Q: The target is a MerR family transcriptional regulator from Desulfurobacteriaceae, possibly a single domain of it: MIDKDTPVYMISIVAKIAGVHPQTLRFYENEGLIKPSRTEGRTRLYSERDLVRVKRIVSLTRERGVNVAGTHLILKLEDDLEKLFTALAQQLDDSARSMLITLLKELRFEELDTEKLLDILKK

The starting minibinder has 90 residues: SELEELDEENNPEYRAVKKDVKKILRVYRAVPIGYPADEDDEEEDEAFFPYFLKNDPNEIIASLREELEKSPELQRRYKKLKKKVLARAQ

The predicted pose of the binder on its target:
């Protein structure tokens, strides 16, 4: 299985998948919303995790009209949640993990998708 | 913070995500320390959210566990909630 953090995709491929022009991805990078890896020749390479993040940014900025400042805040909340759950998941026994998974599945959300948090817990 | 206040007023998507995050944090607090996750407590949610924003995850976990360790009532609530939830999970 290819690691989600391995930088493998060129900007043109990411742009095609995300349905945007490559200049839009360069804009996102310049605004600090994404940070793809660079080869020694300075070529941008995106990981699978970067692609997921790009799709989220496109959804927020182009589909929902969220400005750059608001997009930063939303992405930071989502990133901080992942960090919190990653730290906790390393300390839970099976019954506590099952309890948390059950409680998360019972919640209803307006915007968030908790699949990443559930994946962290289902290790 | 001035930027945080501006975005709340002018960003309905941020407000919706913030509301969802508060629900998740309510559930998150329940598992290590036994807060009543099956009841709404808007005042506690509002108090905890800035703490979540400003602190390292391991410090948050340690603080919640210390609070549980000092409170037999929270320990009792945690055990009761855990039993109820696991019965629902099968």
């Amino acid at each position: 299985m290819i690691d989600k953090d391995t930088p493998v995709y060129m900007i043109s491929i990411v742009a095609k998948i995300a349905g945007v022009h490559p200049q839009t991805l360069r804009f996102y990078e310049n605004e600090g919303l994404i940070k793809p890896s660079r080869t020694e020749g300075r070529t941008r390479l995106y990981s699978e995790r970067d692609l997921v993040r790009v799709k989220r940014i496109v959804s927020l900025t182009r589909e929902r009209g969220v400005n750059v400042a608001g997009t930063h805040l939303i992405l930071k909340l989502e990133d901080d949640l992942e960090k919190l759950f990653t730290a906790l998941a390393q300390q839970l026994d099976d019954s506590a993990r099952s309890m948390l998974i059950t409680l998360l599945k019972e919640l209803r959300f307006e915007e968030l998708d908790t699949e990443k948090l559930l994946d962290i817990l289902k290790k | 913070s001035e930027l945080e206040e501006l975005d709340e007023e002018n960003n309905p998507e941020y407000r919706a995500v913030k509301k969802d995050v508060k629900k998740i944090l309510r559930v998150y607090r329940a598992v290590p320390i036994g807060y009543p996750a099956d009841e709404d407590d808007e005042e506690e949610d509002e108090a905890f959210f800035p703490y979540f924003l400003k602190n390292d995850p391991n410090e948050i976990i340690a603080s919640l566990r210390e609070e549980l360790e000092k409170s037999p009532e929270l320990q009792r609530r945690y055990k009761k909630l855990k039993k109820k939830v696991l019965a629902r999970a099968q």

Where do they meet?

A: The site is mostly helical and rich in leucine, including target Leu77, Leu81, Leu84, Leu88 and Leu103, beside a loop carrying Phe109 to Leu112. The binder covers it mainly with helices 2 to 5. All structures and binding effects here come from computation, not measurement.

Q: What does the first step, p.Ile24Ser/p.Arg65Tyr, do to the binder?

A: It gives a far poorer predicted binder. In helix 2, Ile24 sits against target Leu81, Phe85, Leu104 and Phe109, while Arg65 in helix 4 hydrogen-bonds to target Gln91. The variant cannot be placed reliably, so its contacts are unknown. The start remains the baseline, meaning the best design so far.

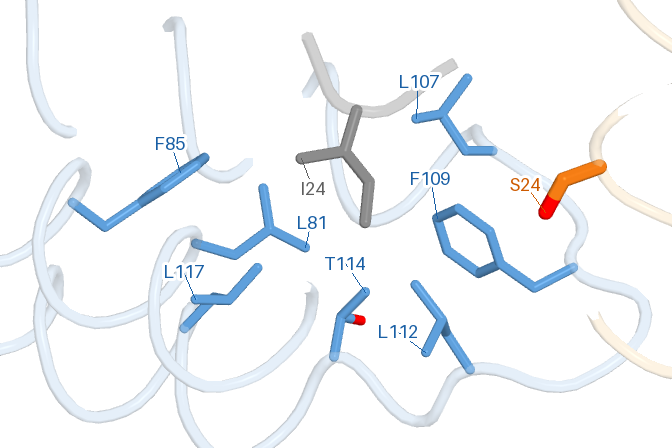
The p.Ile24Ser substitution is overlaid on the baseline pose near target Leu81, Phe85 and Phe109, with the old side chain gray, the new one orange and target residues blue. Here and below, any dashes link polar atoms that lie close in one sampled model; only those that persist from model to model count as bonds in the text.

Q: What about p.Asp20Tyr/p.Lys82Phe?

A: The pair is expected to hurt badly. Binder Asp20 hydrogen-bonds to the target backbone at Glu110, Glu111 and Leu112, and Lys82 in helix 5 bonds to target Ser95. Aromatic rings probably cannot reproduce those bonds, but no dependable complex emerges, and neither substitution is isolated.

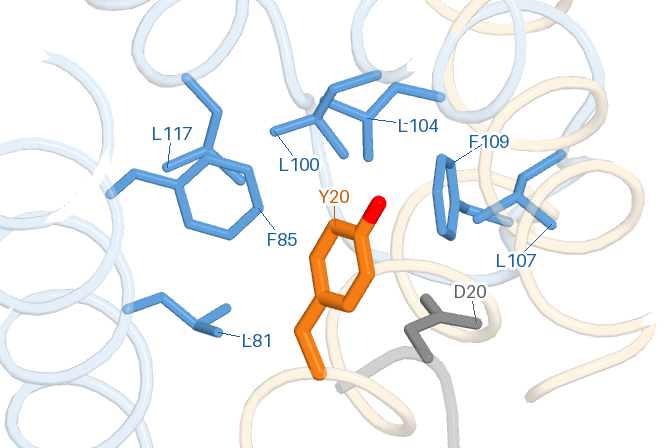
Here p.Asp20Tyr is overlaid on the baseline pose, with target Leu104, Leu107 and Phe109.

Q: And p.Asp7Glu/p.Pro32Val?

A: This is a better predicted binder and becomes the baseline. In helix 1, Asp7 only grazes the target, whereas the longer Glu7 reaches target Gly70 and Leu73. In helix 2, Val32 meets target Leu88, where proline has no lasting contact. Binder Lys19 also gains a salt bridge to target Glu110. Either substitution could be responsible.

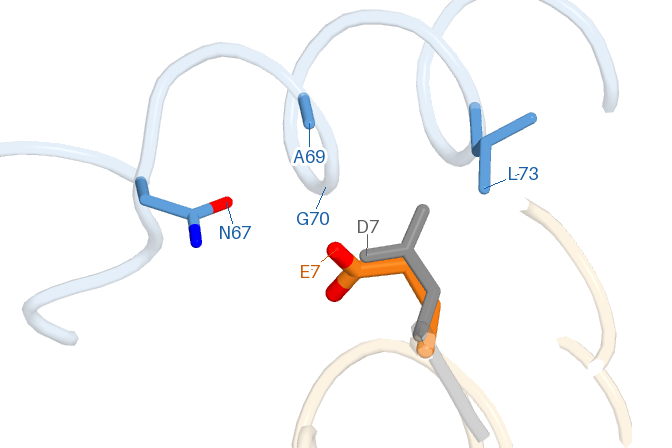
The p.Asp7Glu substitution appears with target Asn67, Ala69, Gly70 and Leu73.

Q: How does p.Val21Phe/p.Asn58Val compare?

A: Predicted binding is about level, so the baseline stays. Either side chain at binder position 21 touches target Leu77 and Leu81, suggesting room for a ring but little reward. Position 58, in helix 4, only skims target Ala87 and Gln91 in both designs.

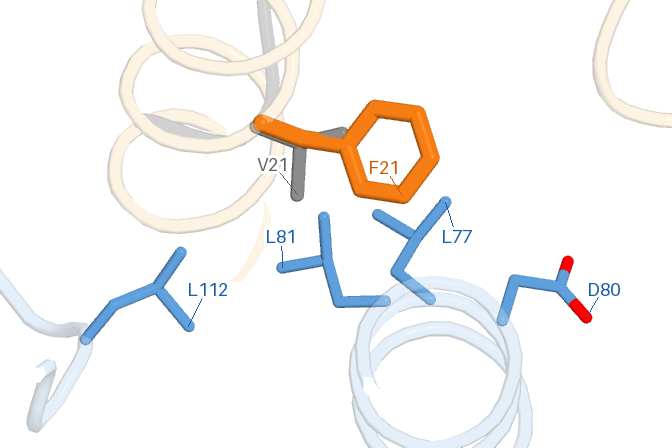
This view shows p.Val21Phe with target Leu77, Asp80, Leu81 and Leu112.

Q: What comes of p.Leu3Tyr/p.Val27Ile?

A: Little change is expected, and neither is kept. Binder Tyr3 retains leucine's contact with target Leu73 and adds a hydrogen bond to the target's Ala69 backbone. Binder Ile27 adds target Leu100 to valine's partners, Leu103, Leu104 and Leu107. Extra contacts need not improve a prediction.

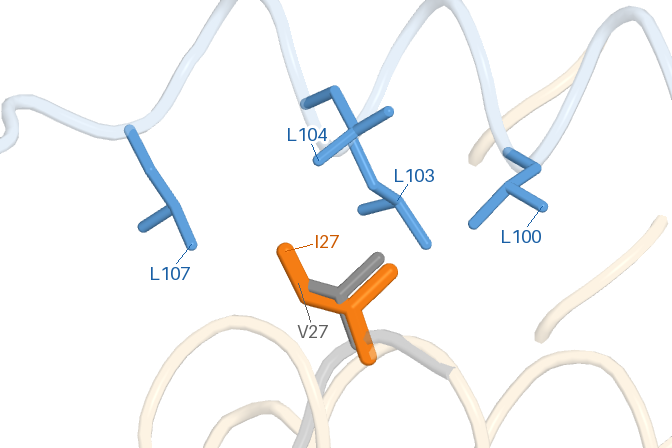
Target Leu100, Leu103, Leu104 and Leu107 are drawn around p.Val27Ile.

Q: And p.Ile61Pro?

A: Predicted binding falls sharply. Ile61 in helix 4 rests against target Ala87, Leu88 and Gln91; proline holds none of them, and the binder shifts. Lacking a backbone amide hydrogen, proline may also disturb the helix.

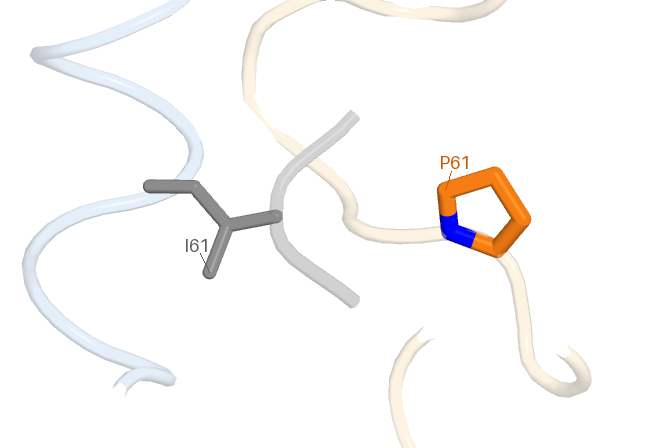
The p.Ile61Pro substitution is shown with the old binder overlaid on the new pose and no target residue near enough to draw.

Q: What does p.Arg65Gln do?

A: It makes a far poorer predicted binder. Binder Arg65 lies against target Gln91 and hydrogen-bonds to it, while the variant has no trustworthy placement. Glutamine can hydrogen-bond too, so arginine's reach or charge may be what matters.

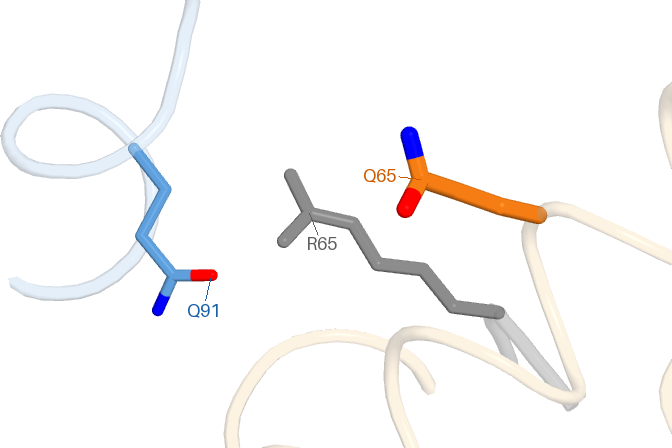
Here p.Arg65Gln is overlaid on the baseline pose beside target Gln91.

Q: How about p.Leu3Ile/p.Lys82Leu?

A: Together they are expected to hurt. Binder position 3 loosens its contact with target Leu73. Binder Leu82 still touches target Met99 but loses lysine's hydrogen bond to target Ser95. Both losses could contribute.

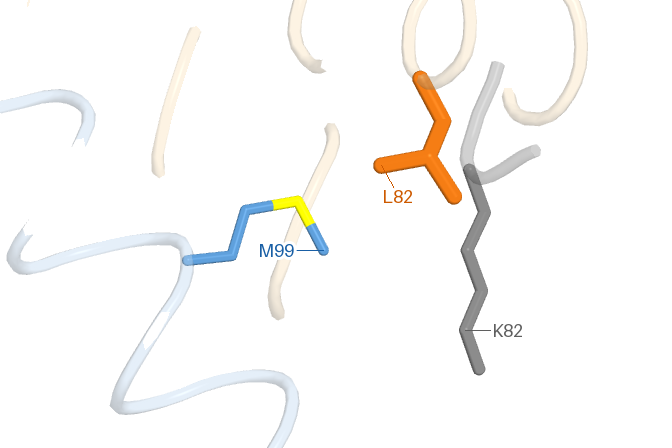
Target Met99 is drawn with p.Lys82Leu, the old binder overlaid on the new pose.

Q: And p.Val27Phe/p.Tyr78Met?

A: The result is a poorer predicted binder. Binder Phe27 keeps target Leu103 and Leu107 but loses Leu104, and Met78 in helix 5 gives up tyrosine's contact with target Met99. Binder Val21 also parts from target Leu77 and Leu81, perhaps because the ring unsettles helix 2.

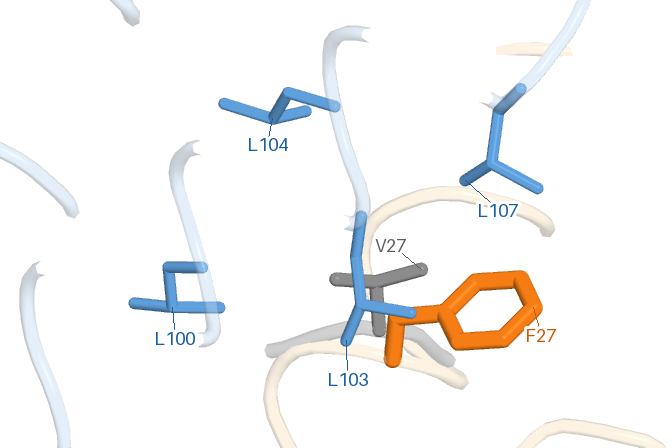
This view shows p.Val27Phe with target Leu100, Leu103, Leu104 and Leu107.

Q: What happens with p.Val17Ala/p.Lys82Ala?

A: This step is expected to hurt. Binder Ala17 keeps valine's target partners, Ile74, Glu111 and Leu112. Binder Ala82 loses the bond to target Ser95 and scarcely reaches Met99. That points toward position 82, without clearing position 17.

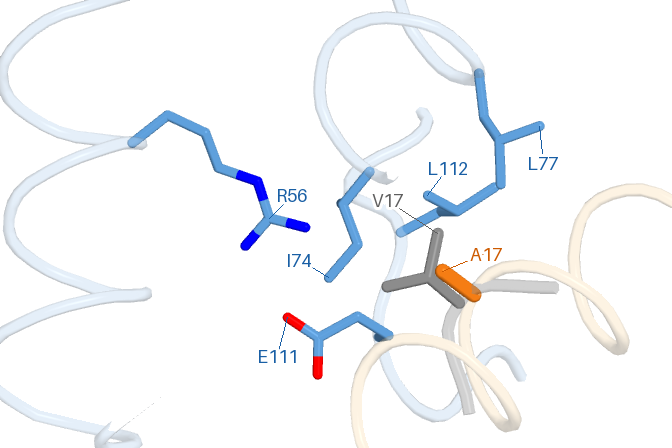
The p.Val17Ala substitution appears with target Ile74, Glu111 and Leu112.

Q: What about p.Arg65Tyr alone?

A: It is a far poorer predicted binder. As with glutamine, no reliable complex shows what becomes of the bond to target Gln91. This substitution could account for the first step's result, leaving the cost of binder Ser24 unknown.

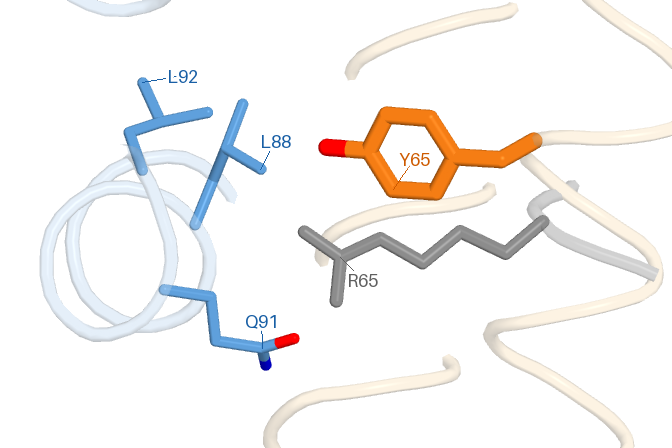
Here p.Arg65Tyr is overlaid on the baseline pose near target Leu88, Gln91 and Leu92.

Q: And p.Lys82Ile?

A: Predicted binding is poorer. Isoleucine keeps target Met99 but cannot hydrogen-bond to target Ser95. This isolates position 82 and agrees with the paired phenylalanine, leucine and alanine variants: lysine's polar tip probably offers something a nonpolar side chain lacks.

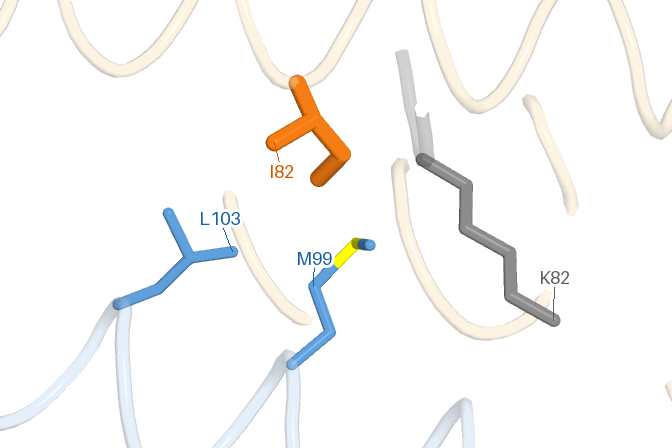
Target Met99 and Leu103 are drawn with p.Lys82Ile, the old binder overlaid on the new pose.

Q: How does p.Asp20Glu fare?

A: It is predicted to be roughly neutral and is not kept. Like aspartate, glutamate bonds to the target backbone from Glu110 to Leu112. The loop seems to accept a carboxylate at either length.

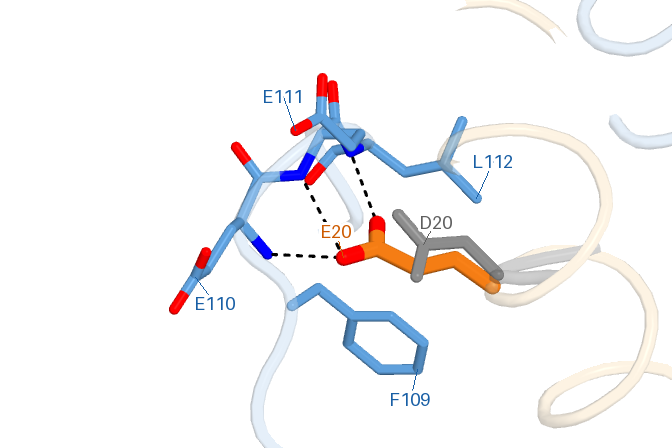
This view shows p.Asp20Glu with target Phe109, Glu110, Glu111 and Leu112.

Q: What of p.Tyr28Val/p.Asp40Glu?

A: The pair is expected to help, and both join the baseline. Binder Tyr28 touches target Leu84, Phe85 and Leu88; valine keeps the latter two, while binder Ile61 picks up target Leu84 and binder Val32 eases off target Leu88. Position 40, in a binder loop, has no stable contact either way. A compact nonpolar residue may suit this patch better, though valine's effect is not isolated.

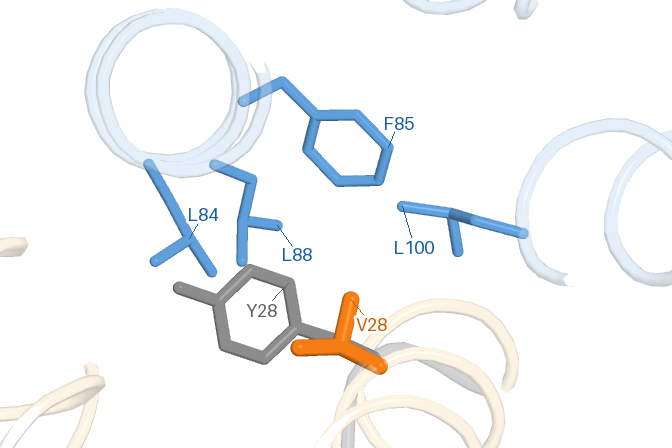
The p.Tyr28Val substitution appears with target Leu84, Phe85, Leu88 and Leu100.

Q: And p.Glu13Asn/p.Ile61Pro?

A: A large loss in binding is predicted. Binder Asn13 stays against target Arg64 and Val66 but lacks glutamate's salt bridge to that arginine. Binder Pro61 again sheds isoleucine's contacts. Since proline alone is so damaging earlier, the salt bridge's worth remains unclear.

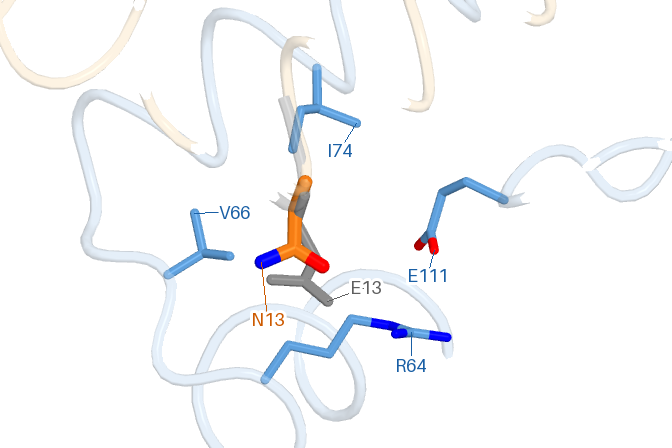
Target Arg64, Val66, Ile74 and Glu111 are drawn around p.Glu13Asn.

Q: What does p.Val32Leu do?

A: It yields a better predicted binder and is kept. Binder Val32 only brushes target Leu88 and Leu92, whereas leucine settles against Leu88, probably through its longer reach. Binder Val28, Val31 and Tyr78 also gain contacts with target Leu84, Leu92 and Met99, respectively.

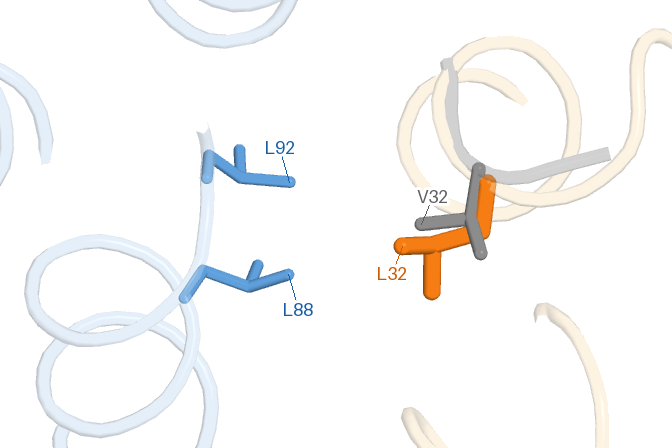
This view shows p.Val32Leu with target Leu88 and Leu92.

Q: Which design is best overall?

A: The one carrying p.Asp7Glu/p.Tyr28Val/p.Pro32Leu/p.Asp40Glu, a far better predicted binder than the start, with a confidently modelled interface: SELEELEEENNPEYRAVKKDVKKILRVVRAVLIGYPADEEDEEEDEAFFPYFLKNDPNEIIASLREELEKSPELQRRYKKLKKKVLARAQ

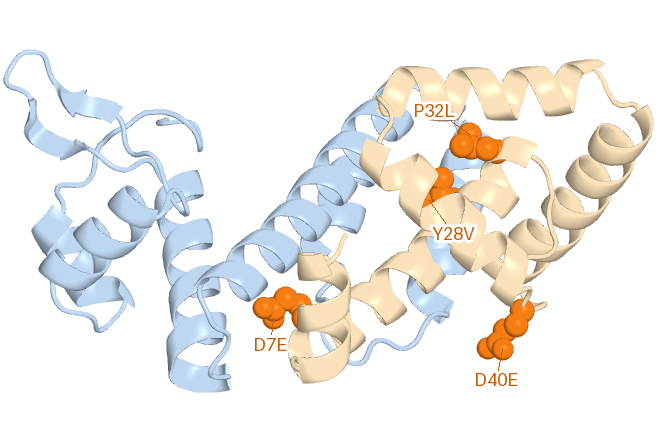
The whole final complex has the target pale blue, the binder pale orange and side chains that differ from the start as orange spheres.

Q: What does this target want from a binder?

A: The predictions favor a nonpolar face on helix 2, through binder positions 17, 21, 24, 27, 28, 31 and 32, against the target's leucine-rich helices. Leucine at 32 has the most direct support; valine at 28 and glutamate at 7 come from paired substitutions. Binder Ile61 and Tyr78 extend the packing to target Ala87 and Met99.

Among polar binder residues, they favor a carboxylate at 20 for the target's loop backbone, arginine at 65 and lysine at 82. The hydrogen bonds of those last two are not evident in the final complex, so contacts explain their value only partly. The predictions argue against proline at 61, glutamine or tyrosine at 65 and nonpolar residues at 82, and less certainly against aromatic rings at 20 and 27.